A nanobody against the phosphocarrier protein HPr

The nanobody covered a largely helical face of HPr, a small phosphocarrier protein from Bacillota. Alanine, isoleucine and methionine side chains made this surface mostly nonpolar, with charged and polar residues around its edge. All structures here were computed rather than measured, as was every verdict on whether a substitution strengthened, weakened or preserved binding.

Target sequence: MTQRTVTIKTSLDARQAAYFVQTASKFNSEIQVSVEDKKINAKSIMGTIALNMKEGQTATIFADGADEALAVEELAAVLC

Starting nanobody sequence: EVQLVESGGGLVQAGGSLRLSCVASGIRLSDVFHAWYRQPPGNERDWVATIEGGETQYADSVKGRFTVSRDNAKNTLYLQMNSLEPEDTATYYCWDYEYSIWGQGTLVTVSS

Predicted starting complex, target first:
């Protein structure tokens, strides 16, 4: 398992959240995102939108699987 | 074609209620993910509520006051807004995840 913490550069609207979920879904790893005590499955659009990610918040991406390193790198790039 | 049309907005006094509708055509609402967002004047669109299947979630600022529901026979998504406050003033949009489309929006103005 690997993790990476980033500061969110731009608040995520519905379209950006959909892109994040679609990006996460490309990977075989199990992926979770945590913001302010809320932790959700990054492959779930409902969970991702409910995080309500805002500019300036800190997000931590967790990935566990064969492609975990690439998964955290790409998802961090979407957020920052 | 695939289209979402919001309605039901208007001017209401603080403490009042409104019910917004989002009528879908070209898609079926039954099990797909839909969301309500709002855009206050001069601000970004902000998440309000989601529905997927029978599950719902709400932003903290509206929890307990707003209820999202769906009528599959009418292919319509609803947002019941109670105990409205001036900060609820915004253009309200529904959004469909599958096609990544928005409605045109309906304006809600809450006066003090």

Residues are numbered sequentially along each chain, not by an antibody scheme. In the starting model, the nanobody's CDR1 and CDR2 loops lay against the target's Ile45, Met46 and Ile49, while CDR3 covered Ala14 and Ala18 and reached Ile45. Framework residues added further contacts. Each mutant carried one substitution in the nanobody and was compared with the incumbent, the best design up to that point.

1. When Gln57→Leu was introduced in CDR2, the predicted complex was about as tight as before. Leucine rested against the target's Met46 as glutamine had, and the nanobody's Glu52 settled against that methionine too. A fully nonpolar side chain apparently offered no advantage here, and Gln57 stayed.

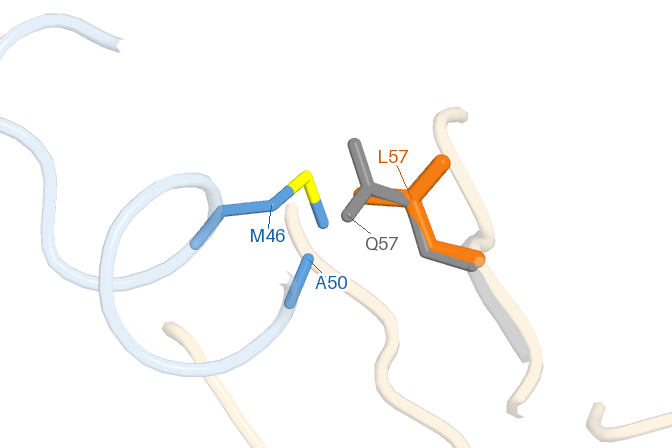
Gln57→Leu beside the target's Met46 and Ala50, with the old side chain in gray, the new one in orange and target residues in blue. Only one of the repeated predictions is pictured each time, with dashes for its possible hydrogen bonds; the text goes by what most predictions agree on, which may be fewer bonds.

2. Trp95→Val in CDR3 weakened predicted binding. Tryptophan had lain across the target's Ala14 and Ala18, whereas the mutant could not be placed reliably on HPr. Alanines leave a helix surface low and open, and valine was probably too short to cover it.

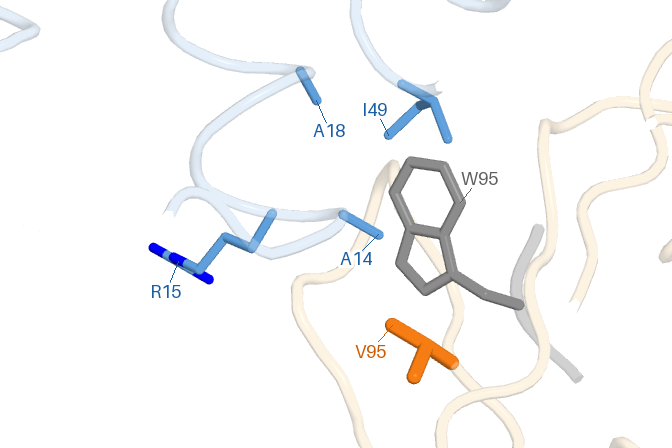
Trp95→Val with the target's Ala14, Arg15, Ala18 and Ile49.

3. The computed effect of Phe33→Tyr in CDR1 was negative. Phenylalanine had touched the target's Ile45, Met46 and Ile49 at once, and with tyrosine no dependable binding arrangement emerged. The added hydroxyl may have lacked both room and a hydrogen-bond partner in this greasy cluster.

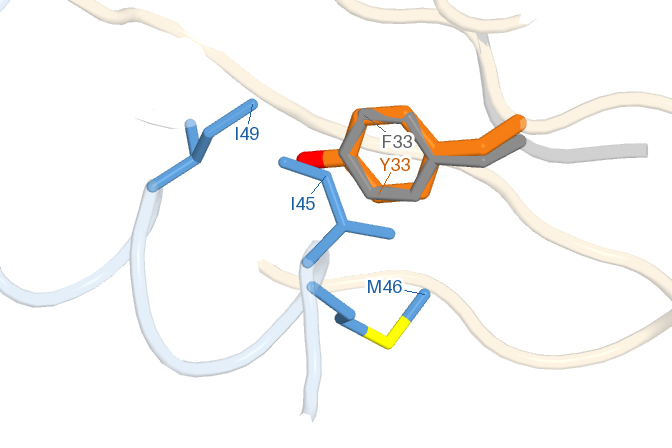
Phe33→Tyr with the target's Ile45, Met46 and Ile49.

4. Taken on its own, Glu52→Lys in CDR2 appeared to disfavor predicted binding strongly. The glutamate had only grazed the target's Met46, yet the mutant's position on HPr became uncertain. Charge reversal may have mattered, but so faint a contact did not explain so large a loss.

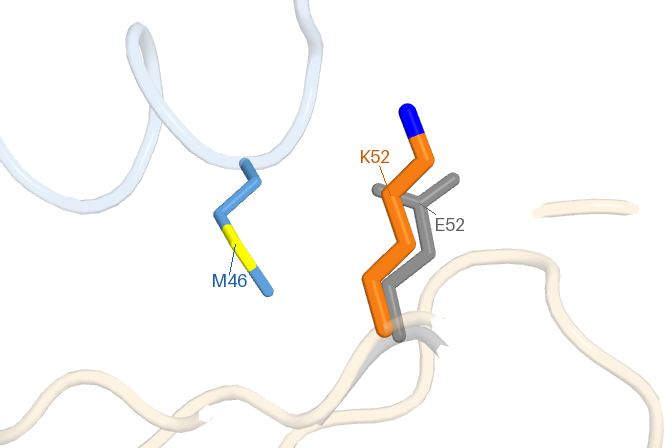
Glu52→Lys, laid onto the earlier design's pose, near the target's Met46.

5. The computed call for Ser100→Gln in CDR3 was a gain in binding. Serine had brushed only the target's Arg15, while glutamine also reached Ala18 and Gln22. All these contacts were light, but a longer, uncharged polar side chain plausibly suited this partly polar edge. The mutant became the incumbent.

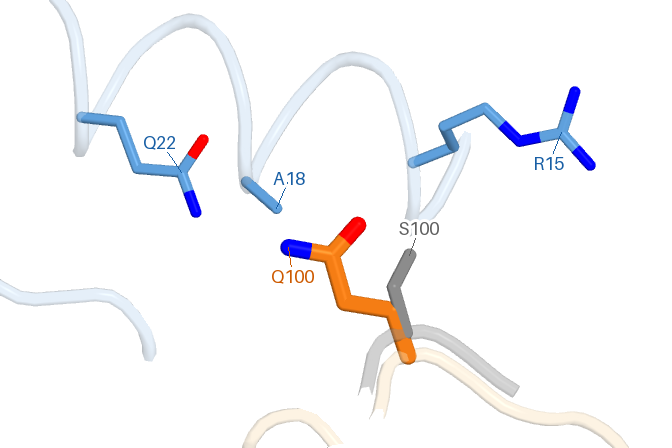
Ser100→Gln with the target's Arg15, Ala18 and Gln22.

6. Next came Gln100→Asn, predicted to bind more loosely than the incumbent. Asparagine pressed more closely on the target's Arg15 but no longer reached Ala18 or Gln22, and the nanobody's Glu55 lost its contact with the target's Met46. Both side chains end in an amide, so glutamine's extra length was the likely advantage, and it was kept.

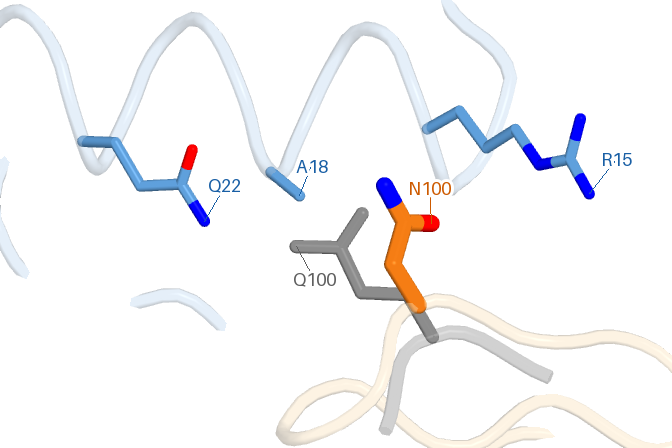
Gln100→Asn with the target's Arg15, Ala18 and Gln22.

7. When Trp95→Glu was introduced, the modelled complex was much weaker. The ring that had covered the target's Ala14 and Ala18 was gone, and no trustworthy placement was found. Burying a carboxylate against methyl groups is costly, which probably compounded the loss of bulk already seen with valine.

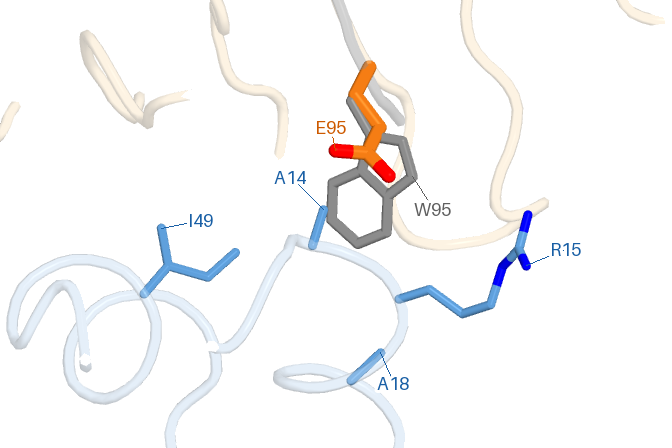
Trp95→Glu, laid onto the earlier design's pose, with the target's Ala14, Arg15, Ala18 and Ile49.

8. Tyr97→Gly in CDR3 sharply weakened predicted binding. Tyrosine had bridged the target's Ala18 and Ile45, and without it the nanobody had no well-defined position. Glycine presumably left that space empty and may also have made the loop floppier.

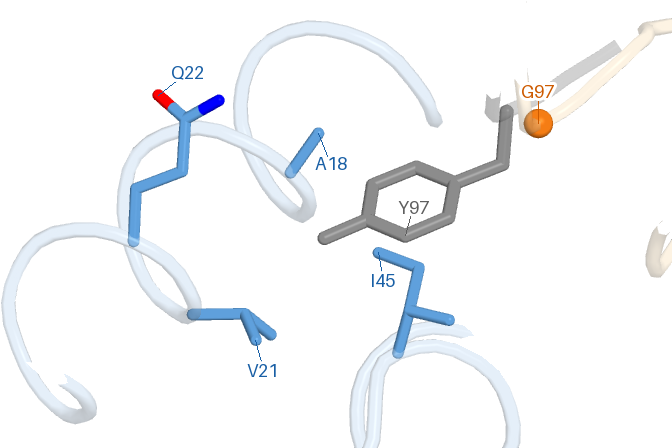
Tyr97→Gly with the target's Ala18, Val21, Gln22 and Ile45.

9. The predicted effect of Tyr97→Phe on binding was negative. Phenylalanine kept the contacts with the target's Ala18 and Ile45, and the nanobody's Gln100 even moved closer to Ala18. The contacts did not account for the loss, though the missing hydroxyl suggested that some polarity was useful on this ring.

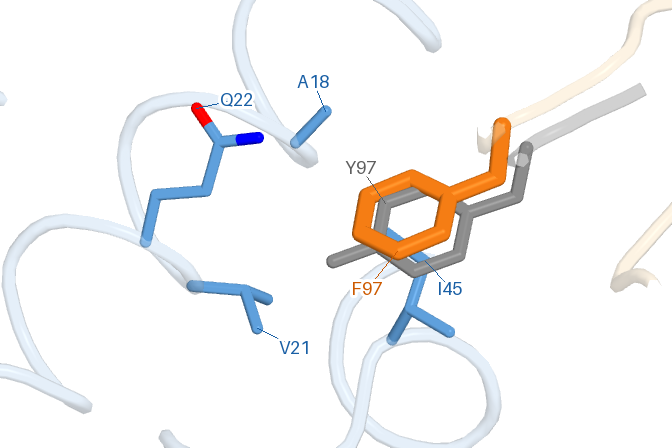
Tyr97→Phe with the target's Ala18, Val21, Gln22 and Ile45.

10. By itself, Tyr97→Met appeared roughly neutral for computed binding. Methionine held the target's Ile45 but let go of Ala18. Elsewhere, the nanobody's Tyr37 met the target's Asp13, while Trp95 leaned on the target's Arg15 and Gln100 formed a backbone hydrogen bond with it. These additions may have offset the lost contact, and the incumbent stood.

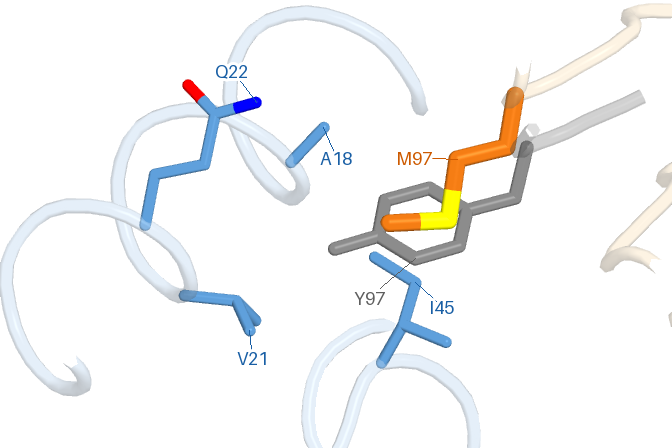
Tyr97→Met with the target's Ala18, Val21, Gln22 and Ile45.

11. For Tyr97→His, the predicted binding call was a gain. Histidine touched both Ala18 and Ile45 on the target, and the three neighboring contacts seen with methionine appeared again, although the nanobody's Trp95 slipped off Ala18. A compact, polar ring seemed to bridge the two helices while letting the loop settle against the target's Arg15. This mutant, carrying His97 and Gln100, became the incumbent.

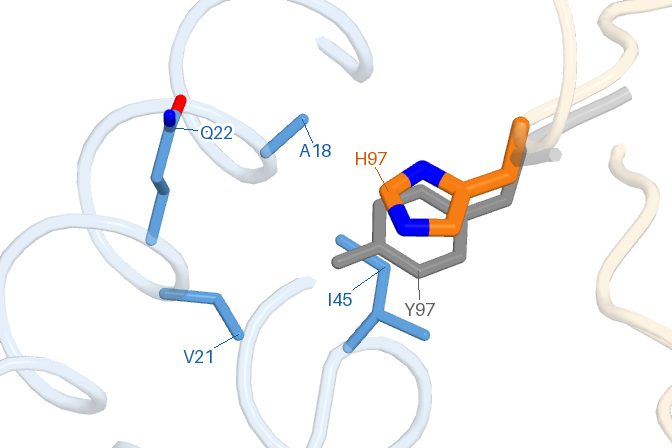
Tyr97→His with the target's Ala18, Val21, Gln22 and Ile45.

12. Phe33→Trp was predicted to bind far more loosely than the incumbent. Where phenylalanine had fitted against the target's Ile45, Met46 and Ile49, tryptophan gave no credible complex. As with tyrosine, the larger side chain probably crowded the site.

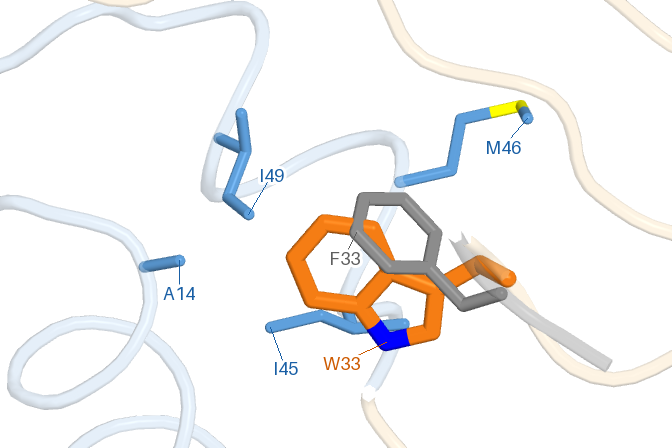
Phe33→Trp, laid onto the earlier design's pose, with the target's Ala14, Ile45, Met46 and Ile49.

13. With Thr50→Asp in CDR2, the computed complex was much weaker. Threonine had sat against the target's Ile49, and the mutant could not be positioned with any certainty. Aspartate likely brought a charge into nonpolar surroundings that could not compensate for the water it had to shed.

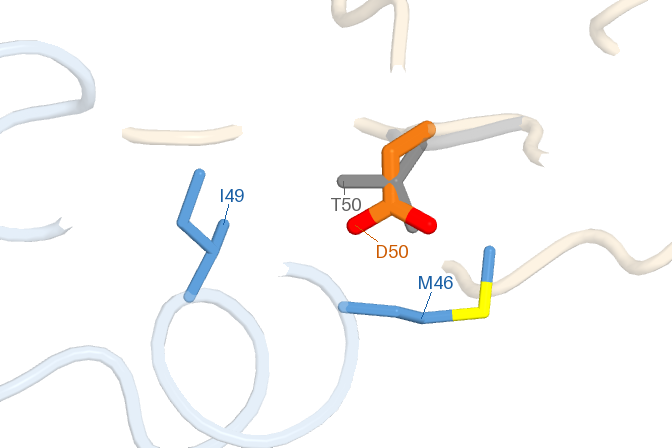
Thr50→Asp, laid onto the earlier design's pose, with the target's Met46 and Ile49.

14. Thr50→Val weakened predicted binding. Valine, nearly the same shape as threonine, contacted the target's Met46 instead of Ile49. That shift did not clearly explain the loss, but threonine's hydroxyl may have served a purpose that neither a methyl group nor a charge could.

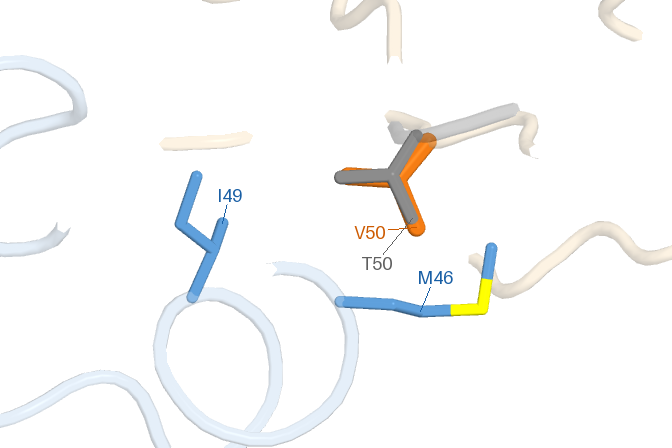
Thr50→Val with the target's Met46 and Ile49.

15. The computed effect of Phe33→Tyr, now made alongside His97 and Gln100, was strongly negative. Once more, phenylalanine's contacts with the target's Ile45, Met46 and Ile49 gave way to an unresolved binding position. The changes in CDR3 had evidently not made the extra hydroxyl acceptable.

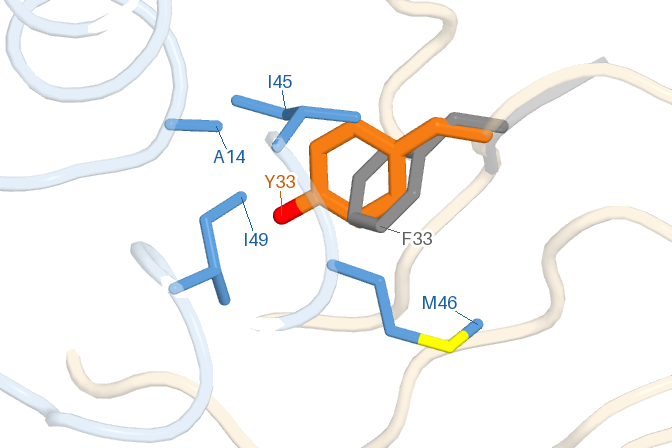
Phe33→Tyr, laid onto the earlier design's pose, with the target's Ala14, Ile45, Met46 and Ile49.

16. Taken alone, Ile101→Asp in CDR3 appeared to disfavor modelled binding. Isoleucine had only skimmed the target's Arg15, whereas aspartate formed a salt bridge with it. Exposed salt bridges often yield little because water competes for both charges, and isoleucine may have helped support the loop. Ile101 was retained.

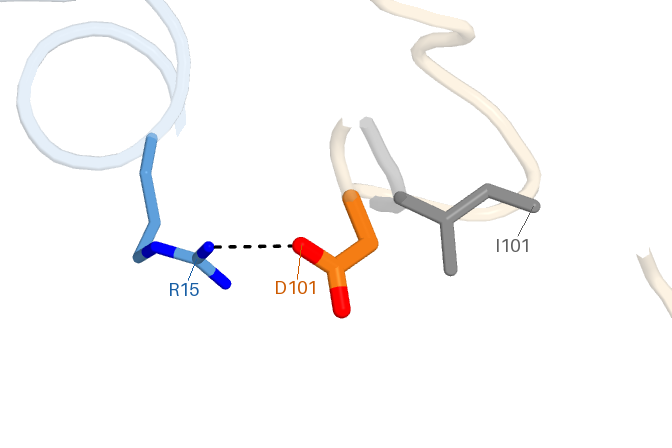
Ile101→Asp with the target's Arg15.

17. The predicted call for Gln57→Ala was a loss of binding. Glutamine had lain along the target's Met46, which alanine scarcely reached. Since leucine had been tolerated earlier, length seemed to matter more here than polarity.

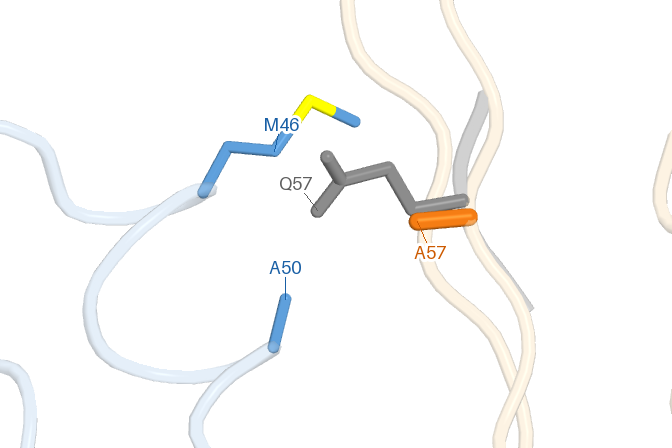
Gln57→Ala with the target's Met46 and Ala50.

18. Phe33→Leu was predicted to bind far more tightly than the incumbent. Leucine kept all three contacts with the target's Ile45, Met46 and Ile49, and the nanobody's Thr50 gained one with Met46. Together with the tyrosine and tryptophan results, this suggested a cramped nonpolar site where a smaller, branched side chain nestled better than a flat ring. The mutant became the incumbent.

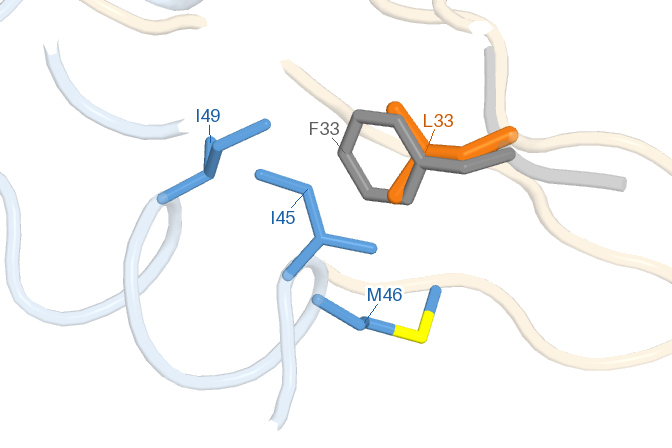
Phe33→Leu with the target's Ile45, Met46 and Ile49.

19. When Glu52→Ile was introduced, the predicted complex was much weaker. Glutamate by then rested against the target's Met46, and isoleucine, though a natural partner for methionine, left the nanobody without a convincing placement. Lysine had also fared badly, so the acidic group or its effect on CDR2 may have mattered, but the contacts did not show how.

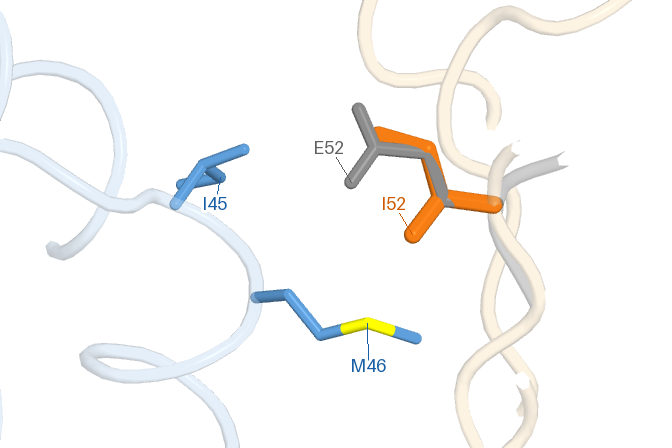
Glu52→Ile, laid onto the earlier design's pose, with the target's Ile45 and Met46.

The best design overall was mutant 18, which combined Ser100→Gln, Tyr97→His and Phe33→Leu. Its interface was modelled with confidence, and its predicted binding was far better than that of the starting nanobody.

Final nanobody sequence: EVQLVESGGGLVQAGGSLRLSCVASGIRLSDVLHAWYRQPPGNERDWVATIEGGETQYADSVKGRFTVSRDNAKNTLYLQMNSLEPEDTATYYCWDHEYQIWGQGTLVTVSS

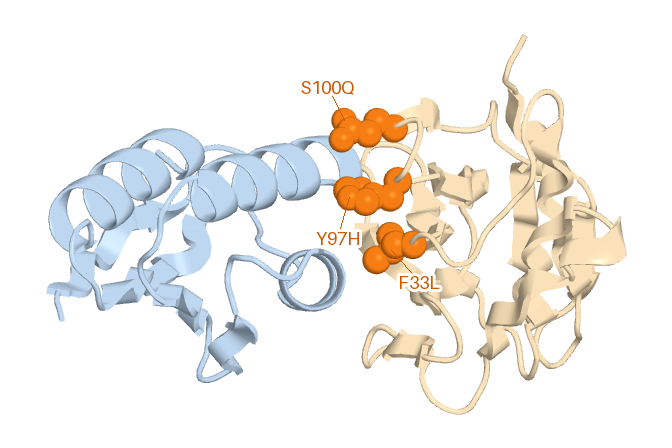
The whole final complex, with HPr in pale blue, the nanobody in pale orange and the side chains that differ from the start as orange spheres.

On the target's Ile45, Met46 and Ile49, the predictions favored a medium-sized aliphatic side chain, leucine, at nanobody position 33. Around Met46 they favored keeping the nanobody's Thr50 and Glu52, with a side chain as long as glutamine or leucine at 57. Along the target's helix bearing Ala14, Arg15 and Ala18, they favored a broad tryptophan at 95, a compact polar histidine at 97 that also reached Ile45, and a far-reaching glutamine at 100.

The nanobody's framework completed the modelled interface, although it was never varied. Its Tyr37 and Trp102 covered the target's Asp13 and Ala14, and its Trp47 lay on the target's Ile49, Ala50 and Asn52. Its Asp46 and Asp60 formed salt bridges with the target's Lys54 and Lys38, respectively.

The predictions disfavored aromatic rings at nanobody position 33, acidic residues against the nonpolar surface at 50 or 95, and short side chains at 57, 95 or 97. They also went against replacing Glu52 with lysine or isoleucine, and against trading Ile101 for a salt bridge at the rim.